Antibody Fv mutants against a Sulfolobaceae DUF5622 domain-containing protein

The starting design was an antibody Fv that lay across a loop and a helical surface of a DUF5622 domain-containing protein from Sulfolobaceae. Every structure and binding outcome described here was computed, and none was measured.

Target, possibly one domain of the full protein: MLKHGKYIYVDLGNKYLKVRVLKSRDENSPDRYVLTRFVTKYRPRNVEIVKLDNLPIEVRDKITNYFL

Starting design: VH: EVQLQQSGPELVKPGASVKMSCKASGYTSDKYWINWVKQSHGKSLEWIGRIHMDYEVIFYNQKFKGKATLTVDKSSRTAHMELRSLTSADSALYFCVRELRRYYNYDAYWGQGTTVTVSS VL: DILLTQSPAILSVSPGERVSFSCRASQSISKYLHWYQQRTNGSPRLVIKYASTLESGIPSRFSGSGSGTDFTLSINSVESEDIADYYCQQTFQTSYTFGGGTKLEIK

Here is the predicted structure of the unmutated complex.
């Protein structure tokens, strides 16, 4: 499973959420994204960072519900 | 029962700063957002930003970056907004709003508002 | 930012009439639109959430419809307690916006 995905960070404004992307899943599926519990205020280096608003709305809601 | 109590009215001079508070009470989790909204005399509503009570993630309206600073004190479940470099344009009613957001449901509870009056 | 345009600015109707409030978004916001009521000297309260879902405790005469860019709030038989300002809000983007509001008056 880990060999079929990679980690990215989602830009939450003042913090960054580490997320695993499962390459075998549909590009627009929220199931493509597995949330970790790692949140940092430090901008990560040498890793893909995506804006929350550039993610599909279902993925944005998944991230929002994680913080709920 | 969820309650939002905002701090009292502020009369301040131009150039000063003000820090207002919004205290949540009742049997609620800390897994919610506090939004701040400005209401001007023309009754227009402007969203200033929101901060998560637990994770302290912050989103600002770009217009208010540098003007407003959002913070929380998790132990007292109190959110704060500081407005700096006040001008007469900042005279308004400021609401805090407790937001719960889910895929299939949305809740928003508004405080009573804090009046800020900037006068010379 | 997503612009929400509410029209008209003022609705003036007789008691018992049906009234409709319009909110148009500058781009698609799916169903991520909410409606608020603000009575004079009061705080806004949620009336309709996610375009069409009635908030608990709001009278069934209120309804909402639309998706994408065009949204409508309706009151099927206006009562005097409905005199208020009505605002739409989008929560589609991380930066929220409100419409300019529509004032409801009773003739």
């Amino acid at each position: 499973m880990l060999k079929h995905g990679k980690y990215i960070y989602v830009d939450l404004g003042n913090k960054y959420l580490k997320v695993r992307v499962l390459k075998s899943r549909d590009e627009n599926s929220p199931d493509r994204y597995v949330l970790t519990r790692f949140v940092t205020k430090y901008r990560p280096r040498n890793v893909e960072i995506v804006k929350l608003d550039n993610l599909p709305i279902e993925v944005r809601d998944k991230i929002t519900n994680y913080f709920l | 029962e969820v309650q939002l109590q905002q701090s009292g009215p502020e009369l301040v001079k131009p150039g000063a700063s003000v820090k207002m508070s919004c205290k949540a009470s009742g049997y609620t989790s800390d897994k919610y957002w506090i939004n701040w909204v400005k209401q001007s005399h023309g009754k227009s509503l402007e969203w200033i930003g929101r901060i998560h009570m637990d994770y302290e993630v912050i989103f600002y309206n770009q217009k208010f970056k540098g003007k407003a600073t959002l913070t929380v004190d998790k132990s007292s479940r109190t959110a704060h907004m500081e407005l700096r470099s006040l001008t007469s344009a900042d005279s308004a009613l400021y609401f805090c709003v407790r937001e719960l957001r889910r895929y299939y449901n949305y809740d928003a509870y508004w405080g009573q508002g804090t009046t800020v009056t900037v006068s010379s | 930012d997503i612009l929400l345009t509410q029209s008209p600015a003022i609705l003036s109707v007789s008691p018992g009439e049906r009234v409709s409030f319009s909110c148009r978004a500058s781009q698609s916001i799916s169903k991520y639109l909410h409606w608020y009521q603000q009575r004079t000297n009061g705080s806004p309260r949620l009336v309709i959430k996610y375009a069409s879902t009635l908030e608990s405790g709001i009278p069934s005469r209120f309804s909402g419809s639309g998706s994408g860019t065009d949204f409508t709030l309706s009151i099927n038989s206006v009562e005097s307690e409905d005199i208020a300002d009505y605002y739409c809000q989008q929560t589609f983007q991380t930066s929220y916006t409100f419409g300019g509001g529509t004032k409801l008056e009773i003739k």

Numbering is sequential along each chain, and binder residues are marked VH or VL. CDR-H2 ran along the target's Leu12–Lys15 loop, making backbone hydrogen bonds to Asn14 and Lys15, and also touched target Leu52 and Phe67. VH Lys31 rested against the end of the target chain, at Phe67 and Leu68. On the helical surface, VH Arg101 formed a salt bridge with target Asp61, while VL Tyr32, Phe92 and Thr94 met target Leu52, Asp53, Ile57, Arg60 and Asp61. Each mutant was built on and compared with the best design up to that point, called the parent sequence.

Mutant 1. Carrying VH V57I, the Fv was predicted to be a stronger binder than the parent sequence. In CDR-H2, VH Val57 had packed against target Leu12 and Lys15. Isoleucine kept Leu12 and reached Phe67 in place of Lys15, although VH Phe59 lost touch with target Leu52. The extra carbon probably helped bridge two hydrophobic target side chains. The mutation was carried forward.

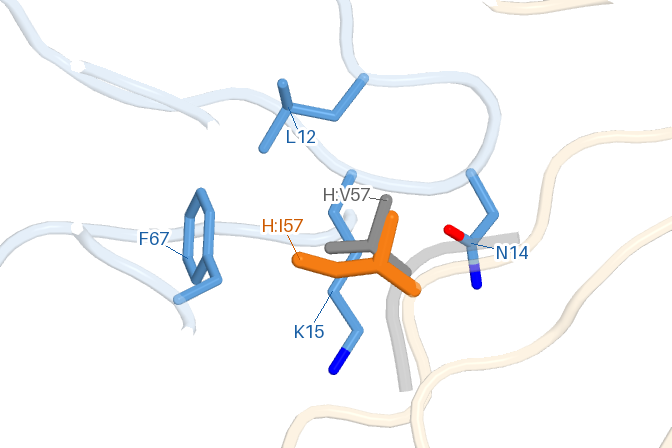
VH V57I with target Leu12, Asn14, Lys15 and Phe67, showing the old side chain in gray, the new one in orange and target residues in blue. Only one of the repeated predictions is pictured each time, with dashes for its possible hydrogen bonds; a bond that most other predictions lack is treated as absent in the text.

Mutant 2. VH L100I made no difference to predicted binding. This CDR-H3 leucine only grazed target Leu68, and isoleucine made no consistent target contact, so there was apparently little to gain or lose. Leucine stayed.

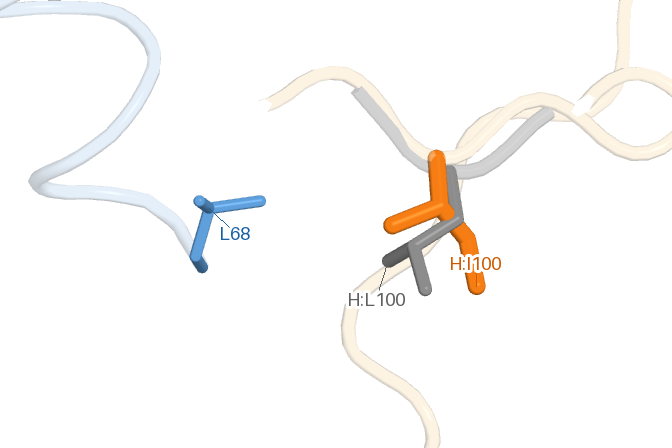
VH L100I with target Leu68.

Mutant 3. In the model, VH F59W appeared unfavorable to binding when placed in the parent sequence. VH Phe59, in CDR-H2, had packed against target Leu12. Tryptophan touched target Asp11, Leu12, Gly13 and Leu52 and hydrogen-bonded to the Leu12 backbone, while VH Arg102 lost its contact with target Leu68. The broader contact does not explain the result, though the larger ring may have fitted awkwardly against the loop. Phenylalanine was kept.

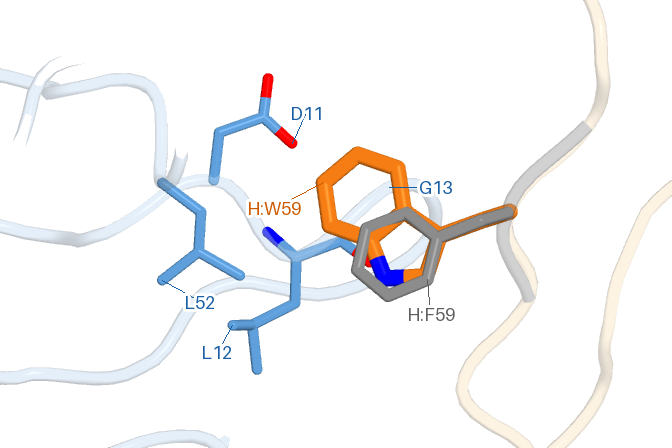
VH F59W with target Asp11, Leu12, Gly13 and Leu52.

Mutant 4. With VL F92P, the Fv was expected to bind about as well as the parent sequence. In CDR-L3, VL Phe92 had packed against target Ile57 and Arg60. Proline gave up the Arg60 packing but kept the Ile57 contact and a backbone hydrogen bond to Arg60, and several VH contacts came and went. The aromatic ring therefore seemed dispensable while those two interactions survived. The mutation was not adopted.

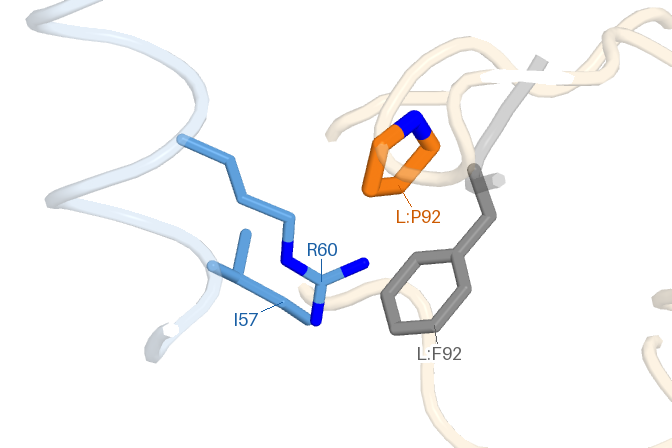
VL F92P with target Ile57 and Arg60.

Mutant 5. VH F59R made predicted binding much weaker. The complex could not be modelled with confidence, so there were no new contacts to compare. Arginine probably suited this spot poorly because it brought a charge to the hydrophobic target Leu12, not far from the positive target Lys15. Phenylalanine again stayed.

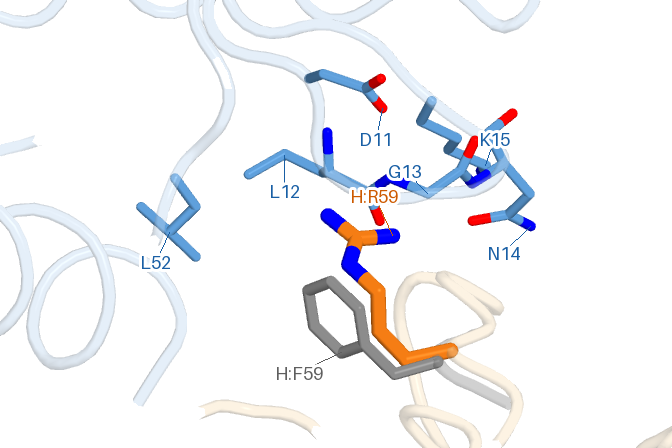
VH F59R, overlaid on the parent pose, with target Asp11 through Lys15 and Leu52.

Mutant 6. VH I57F with VL Y32W/F92L seemed, by prediction, unfavorable to binding. VH Phe57 kept target Leu12 and Phe67 and added Lys15, and VH Phe59 picked up target Gly13. The losses were in VL. In CDR-L1, VL Tyr32 had packed against target Ile57 and Asp61 and hydrogen-bonded to Asp61, whereas tryptophan only packed against Asp61. VL Leu92 kept target Ile57 but lost both the packing and the hydrogen bond with Arg60. The missing hydrogen bonds are a plausible cause, though no single mutation could be blamed. All three were dropped.

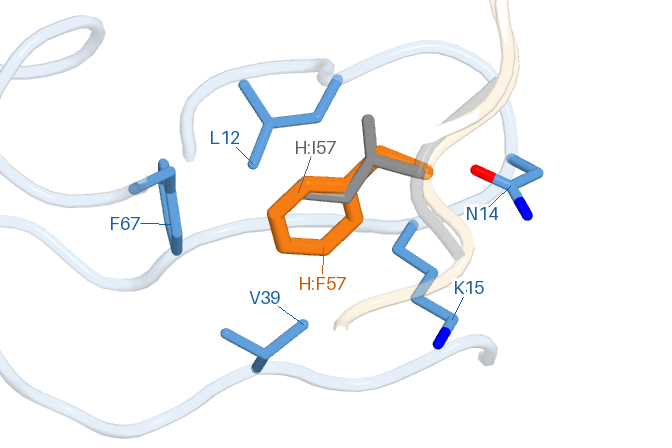
VH I57F with target Leu12, Asn14, Lys15, Val39 and Phe67.

Mutant 7. Carrying VH I57E/F59M and VL Y32R, the Fv was predicted to be a far weaker binder than the parent sequence. No reliable binding arrangement emerged. Glutamate put a charge where VH Ile57 had met target Leu12 and Phe67, methionine removed the ring beside target Leu12, and arginine replaced the tyrosine that lay on target Ile57 and Asp61. Any pairing of that arginine with Asp61 apparently could not offset the combined disruption. None was kept.

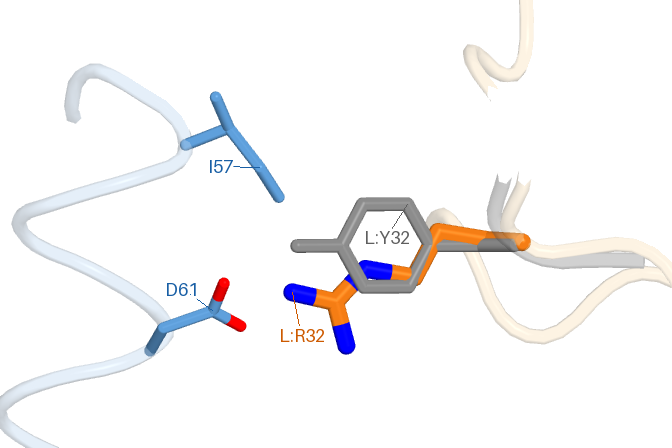
VL Y32R, overlaid on the parent pose, with target Ile57 and Asp61.

Mutant 8. VH K31R/Y55L with VL Q93D weakened computed binding. In CDR-H1, VH Arg31 kept the lysine's contact with target Leu68 and added a hydrogen bond to its backbone. In CDR-H2, VH Leu55 preserved the tyrosine's packing on target Phe67 and its backbone bond to Lys15. In CDR-L3, however, a glutamine resting on target Asp53 became an aspartate close to it. Repulsion between the two acids may have contributed, as may the lost contacts of VH Tyr103 with target Asp61 and of VL Phe92 with target Arg60. The parent sequence stood.

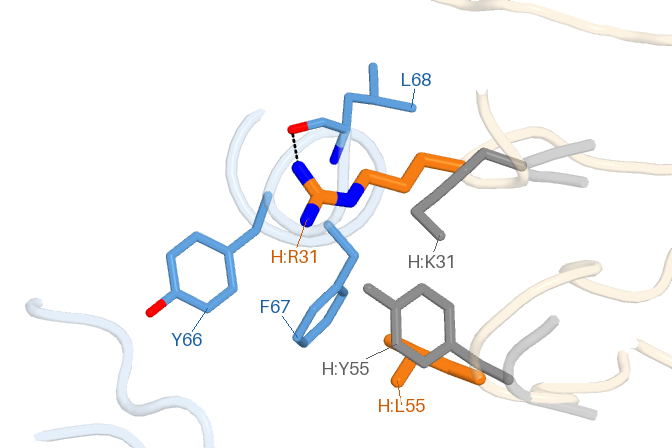
VH K31R/Y55L with target Tyr66, Phe67 and Leu68.

Mutant 9. Placed in the parent sequence, VH Y55F/I57V looked unfavorable to modelled binding. VH Phe55 made the same contacts as tyrosine, while VH Val57 returned to target Leu12 and Lys15 and no longer reached Phe67. Undoing the first mutation could account for the decline, although a cost from losing the tyrosine hydroxyl was not excluded. Neither was retained.

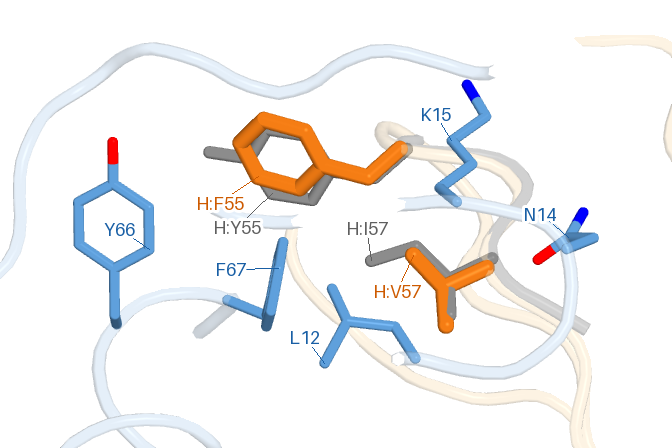
VH Y55F/I57V with target Leu12, Asn14, Lys15, Tyr66 and Phe67.

Mutant 10. With VH R102F, the Fv was predicted to bind much like the parent sequence. This CDR-H3 arginine had packed against target Leu68, whereas phenylalanine merely brushed target Asn65. The Leu68 contact seemed to contribute little at this stage. Arginine stayed.

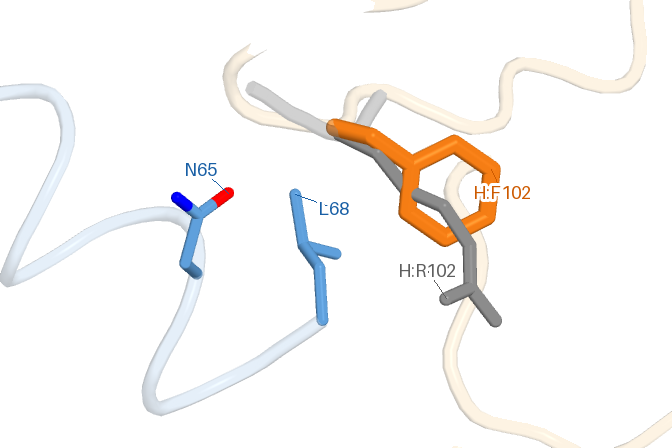
VH R102F with target Asn65 and Leu68.

Mutant 11. VH R102Y left computed binding essentially unchanged. Tyrosine packed against target Leu68, as arginine had. Both aromatic replacements were thus tolerated, suggesting that this parent did not depend on a positive charge here. The mutation was not carried forward.

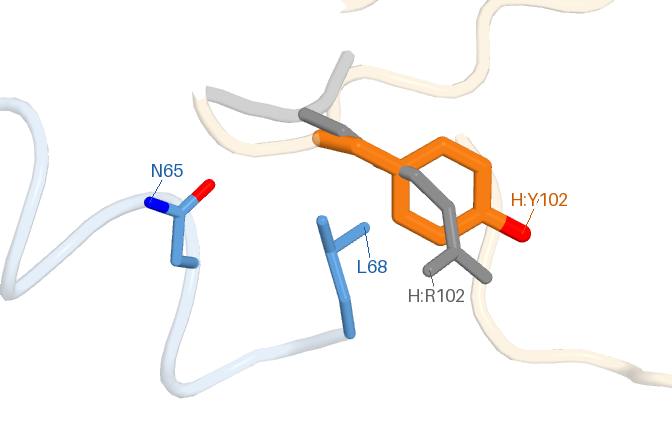
VH R102Y with target Asn65 and Leu68.

Mutant 12. VH H52V appeared inconsequential for predicted binding. In CDR-H2, the histidine's hydrogen bond to the backbone of target Phe67 gave way to valine packing against that residue. VH Trp33 gained contacts with target Thr64 and Leu68 as VH Arg101 and Arg102 respectively lost them, and VH Phe59 regained target Leu52. These exchanges may have roughly cancelled. Histidine was kept.

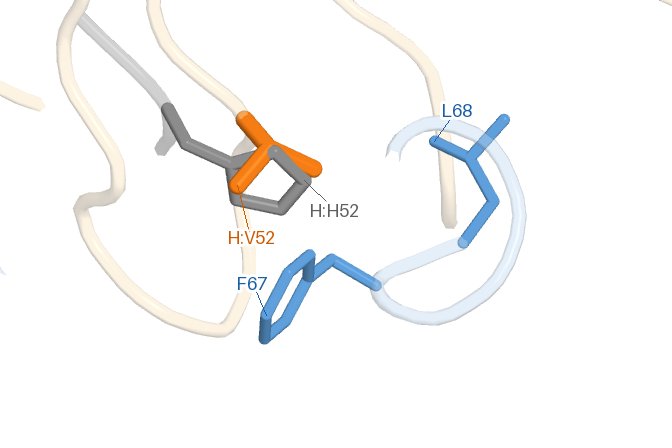
VH H52V with target Phe67 and Leu68.

Mutant 13. Carrying VH I58Q and VL Y32E, the Fv was expected to be a weaker binder than the parent sequence. In CDR-H2, VH Gln58 preserved the isoleucine's packing and backbone hydrogen bond with target Asn14. VL Glu32 lost the tyrosine's contacts with target Ile57 and Asp61 and set a negative charge beside Asp61, and VH Arg101 slipped off target Thr64. The pairing of like charges was the likelier culprit, though it was not tested alone. Both mutations were dropped.

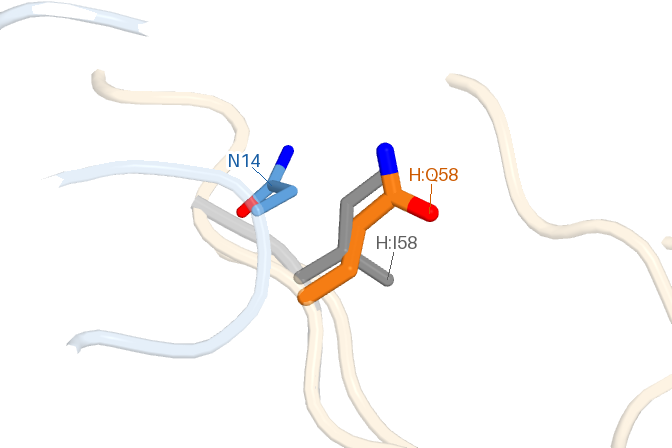
VH I58Q with target Asn14.

Mutant 14. VH R101G with VL K31N/Q93L strengthened predicted binding. Glycine in CDR-H3 gave up the arginine's salt bridge with target Asp61 and its packing on Thr64. VL position 31, in CDR-L1, made no lasting target contact before or after, and VL Leu93 rested on target Asp53 as glutamine had. These contacts do not explain the gain. Glycine may have let CDR-H3 settle differently, but the credit could not be divided. All three entered the parent sequence.

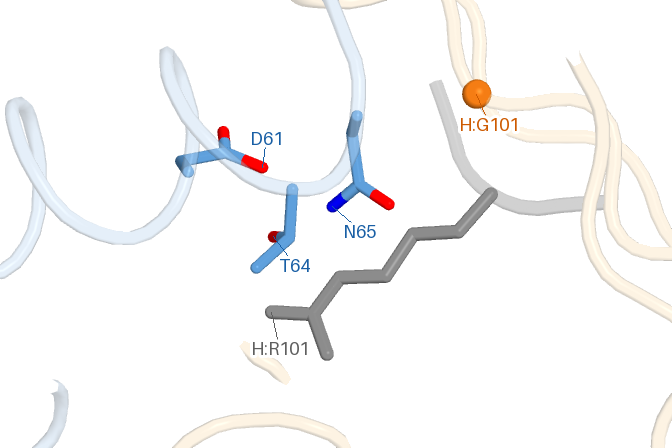
VH R101G with target Asp61, Thr64 and Asn65.

Mutant 15. In the new parent sequence, VL T94S seemed favorable to computed binding. This CDR-L3 threonine had packed against target Leu52 and Asp53 and hydrogen-bonded to Asp53 through both backbone and side chain. Serine kept both bonds and shed the packing. The hydroxyl was probably the useful part, and removing the methyl group may have eased its fit. Serine was carried forward.

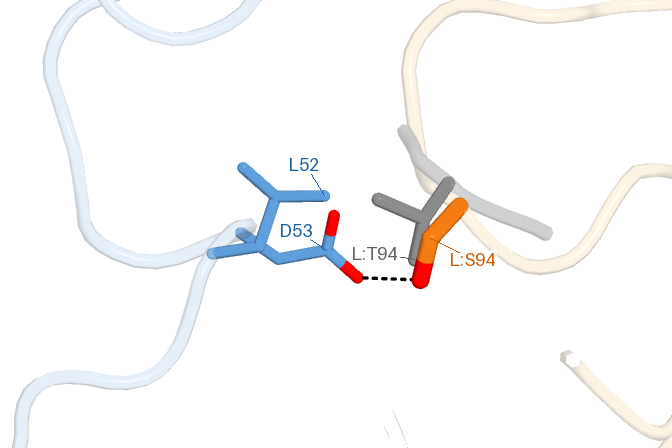
VL T94S with target Leu52 and Asp53.

Mutant 16. With VH K31R/W33F, the Fv was predicted to be a stronger binder than the parent sequence. VH Arg31 kept the lysine's contact with target Leu68 and added a hydrogen bond to the Tyr66 backbone. Also in CDR-H1, VH Phe33 packed against target Leu68, which tryptophan had only skimmed. A longer hydrogen-bond donor and a smaller ring plausibly suited the end of the target chain. Neither was tested alone, and K31R had also been part of mutant 8, where predicted binding fell. Both were kept.

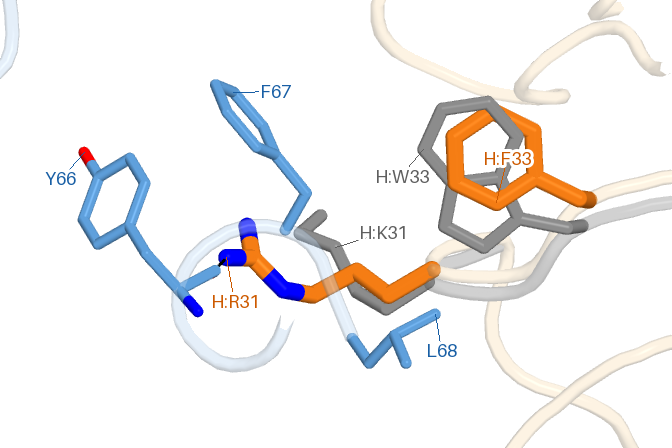
VH K31R/W33F with target Tyr66, Phe67 and Leu68.

Mutant 17. VH G101L/R102Y/Y103E made modelled binding far weaker. In the parent sequence, VH Gly101 lightly touched target Leu68, VH Arg102 packed against target Asn65 and Leu68 and hydrogen-bonded to their backbones, and VH Tyr103 held target Asn65 through packing and a backbone bond. In the mutant, VH Leu101 only grazed target Arg37, and the other two had no stable target contact. The Fv shifted, separating VH Arg31 from target Tyr66 and Leu68 and breaking the bond from VH Tyr55 to target Lys15. R102Y had been neutral in mutant 11, so either the arginine had since become more important or the neighboring mutations did the damage. None was adopted.

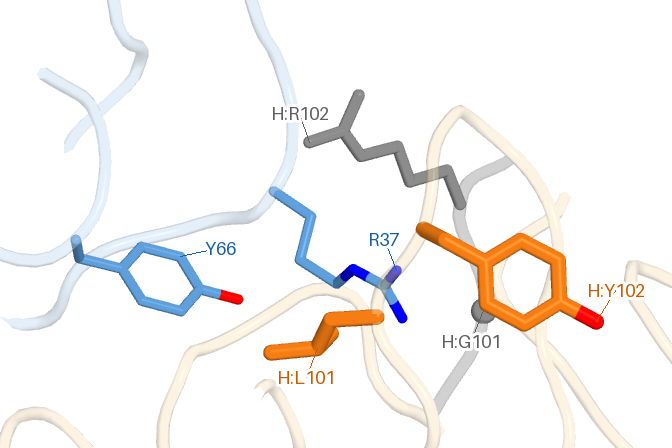
VH G101L/R102Y with target Arg37 and Tyr66, with the parent binder overlaid on the mutant's pose.

The best design was mutant 16, carrying VH K31R/W33F/V57I/R101G and VL K31N/Q93L/T94S. It had a confidently modelled interface and was predicted to bind far better than the starting design.

Final design: VH: EVQLQQSGPELVKPGASVKMSCKASGYTSDRYFINWVKQSHGKSLEWIGRIHMDYEIIFYNQKFKGKATLTVDKSSRTAHMELRSLTSADSALYFCVRELGRYYNYDAYWGQGTTVTVSS VL: DILLTQSPAILSVSPGERVSFSCRASQSISNYLHWYQQRTNGSPRLVIKYASTLESGIPSRFSGSGSGTDFTLSINSVESEDIADYYCQQTFLSSYTFGGGTKLEIK

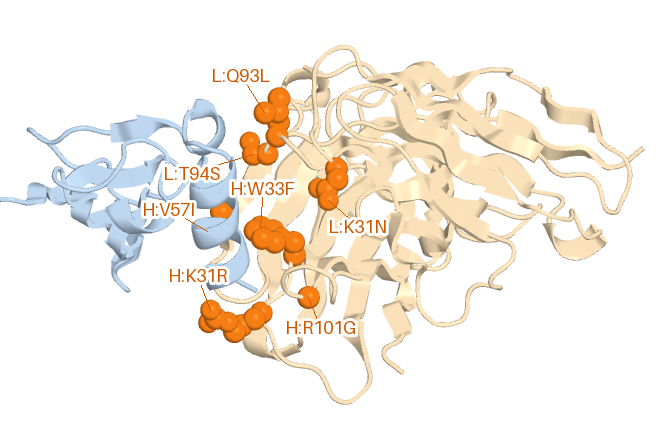
The final complex, with the target in pale blue, the Fv in pale orange and the side chains that differ from the start as orange spheres.

Overall, the predictions favored a binder that hydrogen-bonded to the target's Asn14–Lys15 loop segment through the CDR-H2 backbone and covered target Leu12, Leu52 and Phe67 with moderately sized hydrophobic side chains, namely VH Ile57 and Phe59. At the target's Asn65–Leu68 end, the favored combination was arginine at VH 31 and 102 to bond to the backbone, phenylalanine at VH 33 against Leu68 and tyrosine at VH 103 against Asn65. Glycine at VH 101 was compatible with this, so the original salt bridge appeared unnecessary.

On the helical surface, the predictions favored tyrosine at VL 32 for target Ile57 and Asp61, a nonpolar residue at VL 92 that preserved the backbone bond to target Arg60, and an uncharged VL 93 and a small hydroxyl at VL 94 for target Asp53. They argued against extra bulk or positive charge at VH 59. Less directly, from combined mutations, they also argued against charge at VH 57, acidic residues facing target Asp53 or Asp61, and replacing VH 101–103 all at once.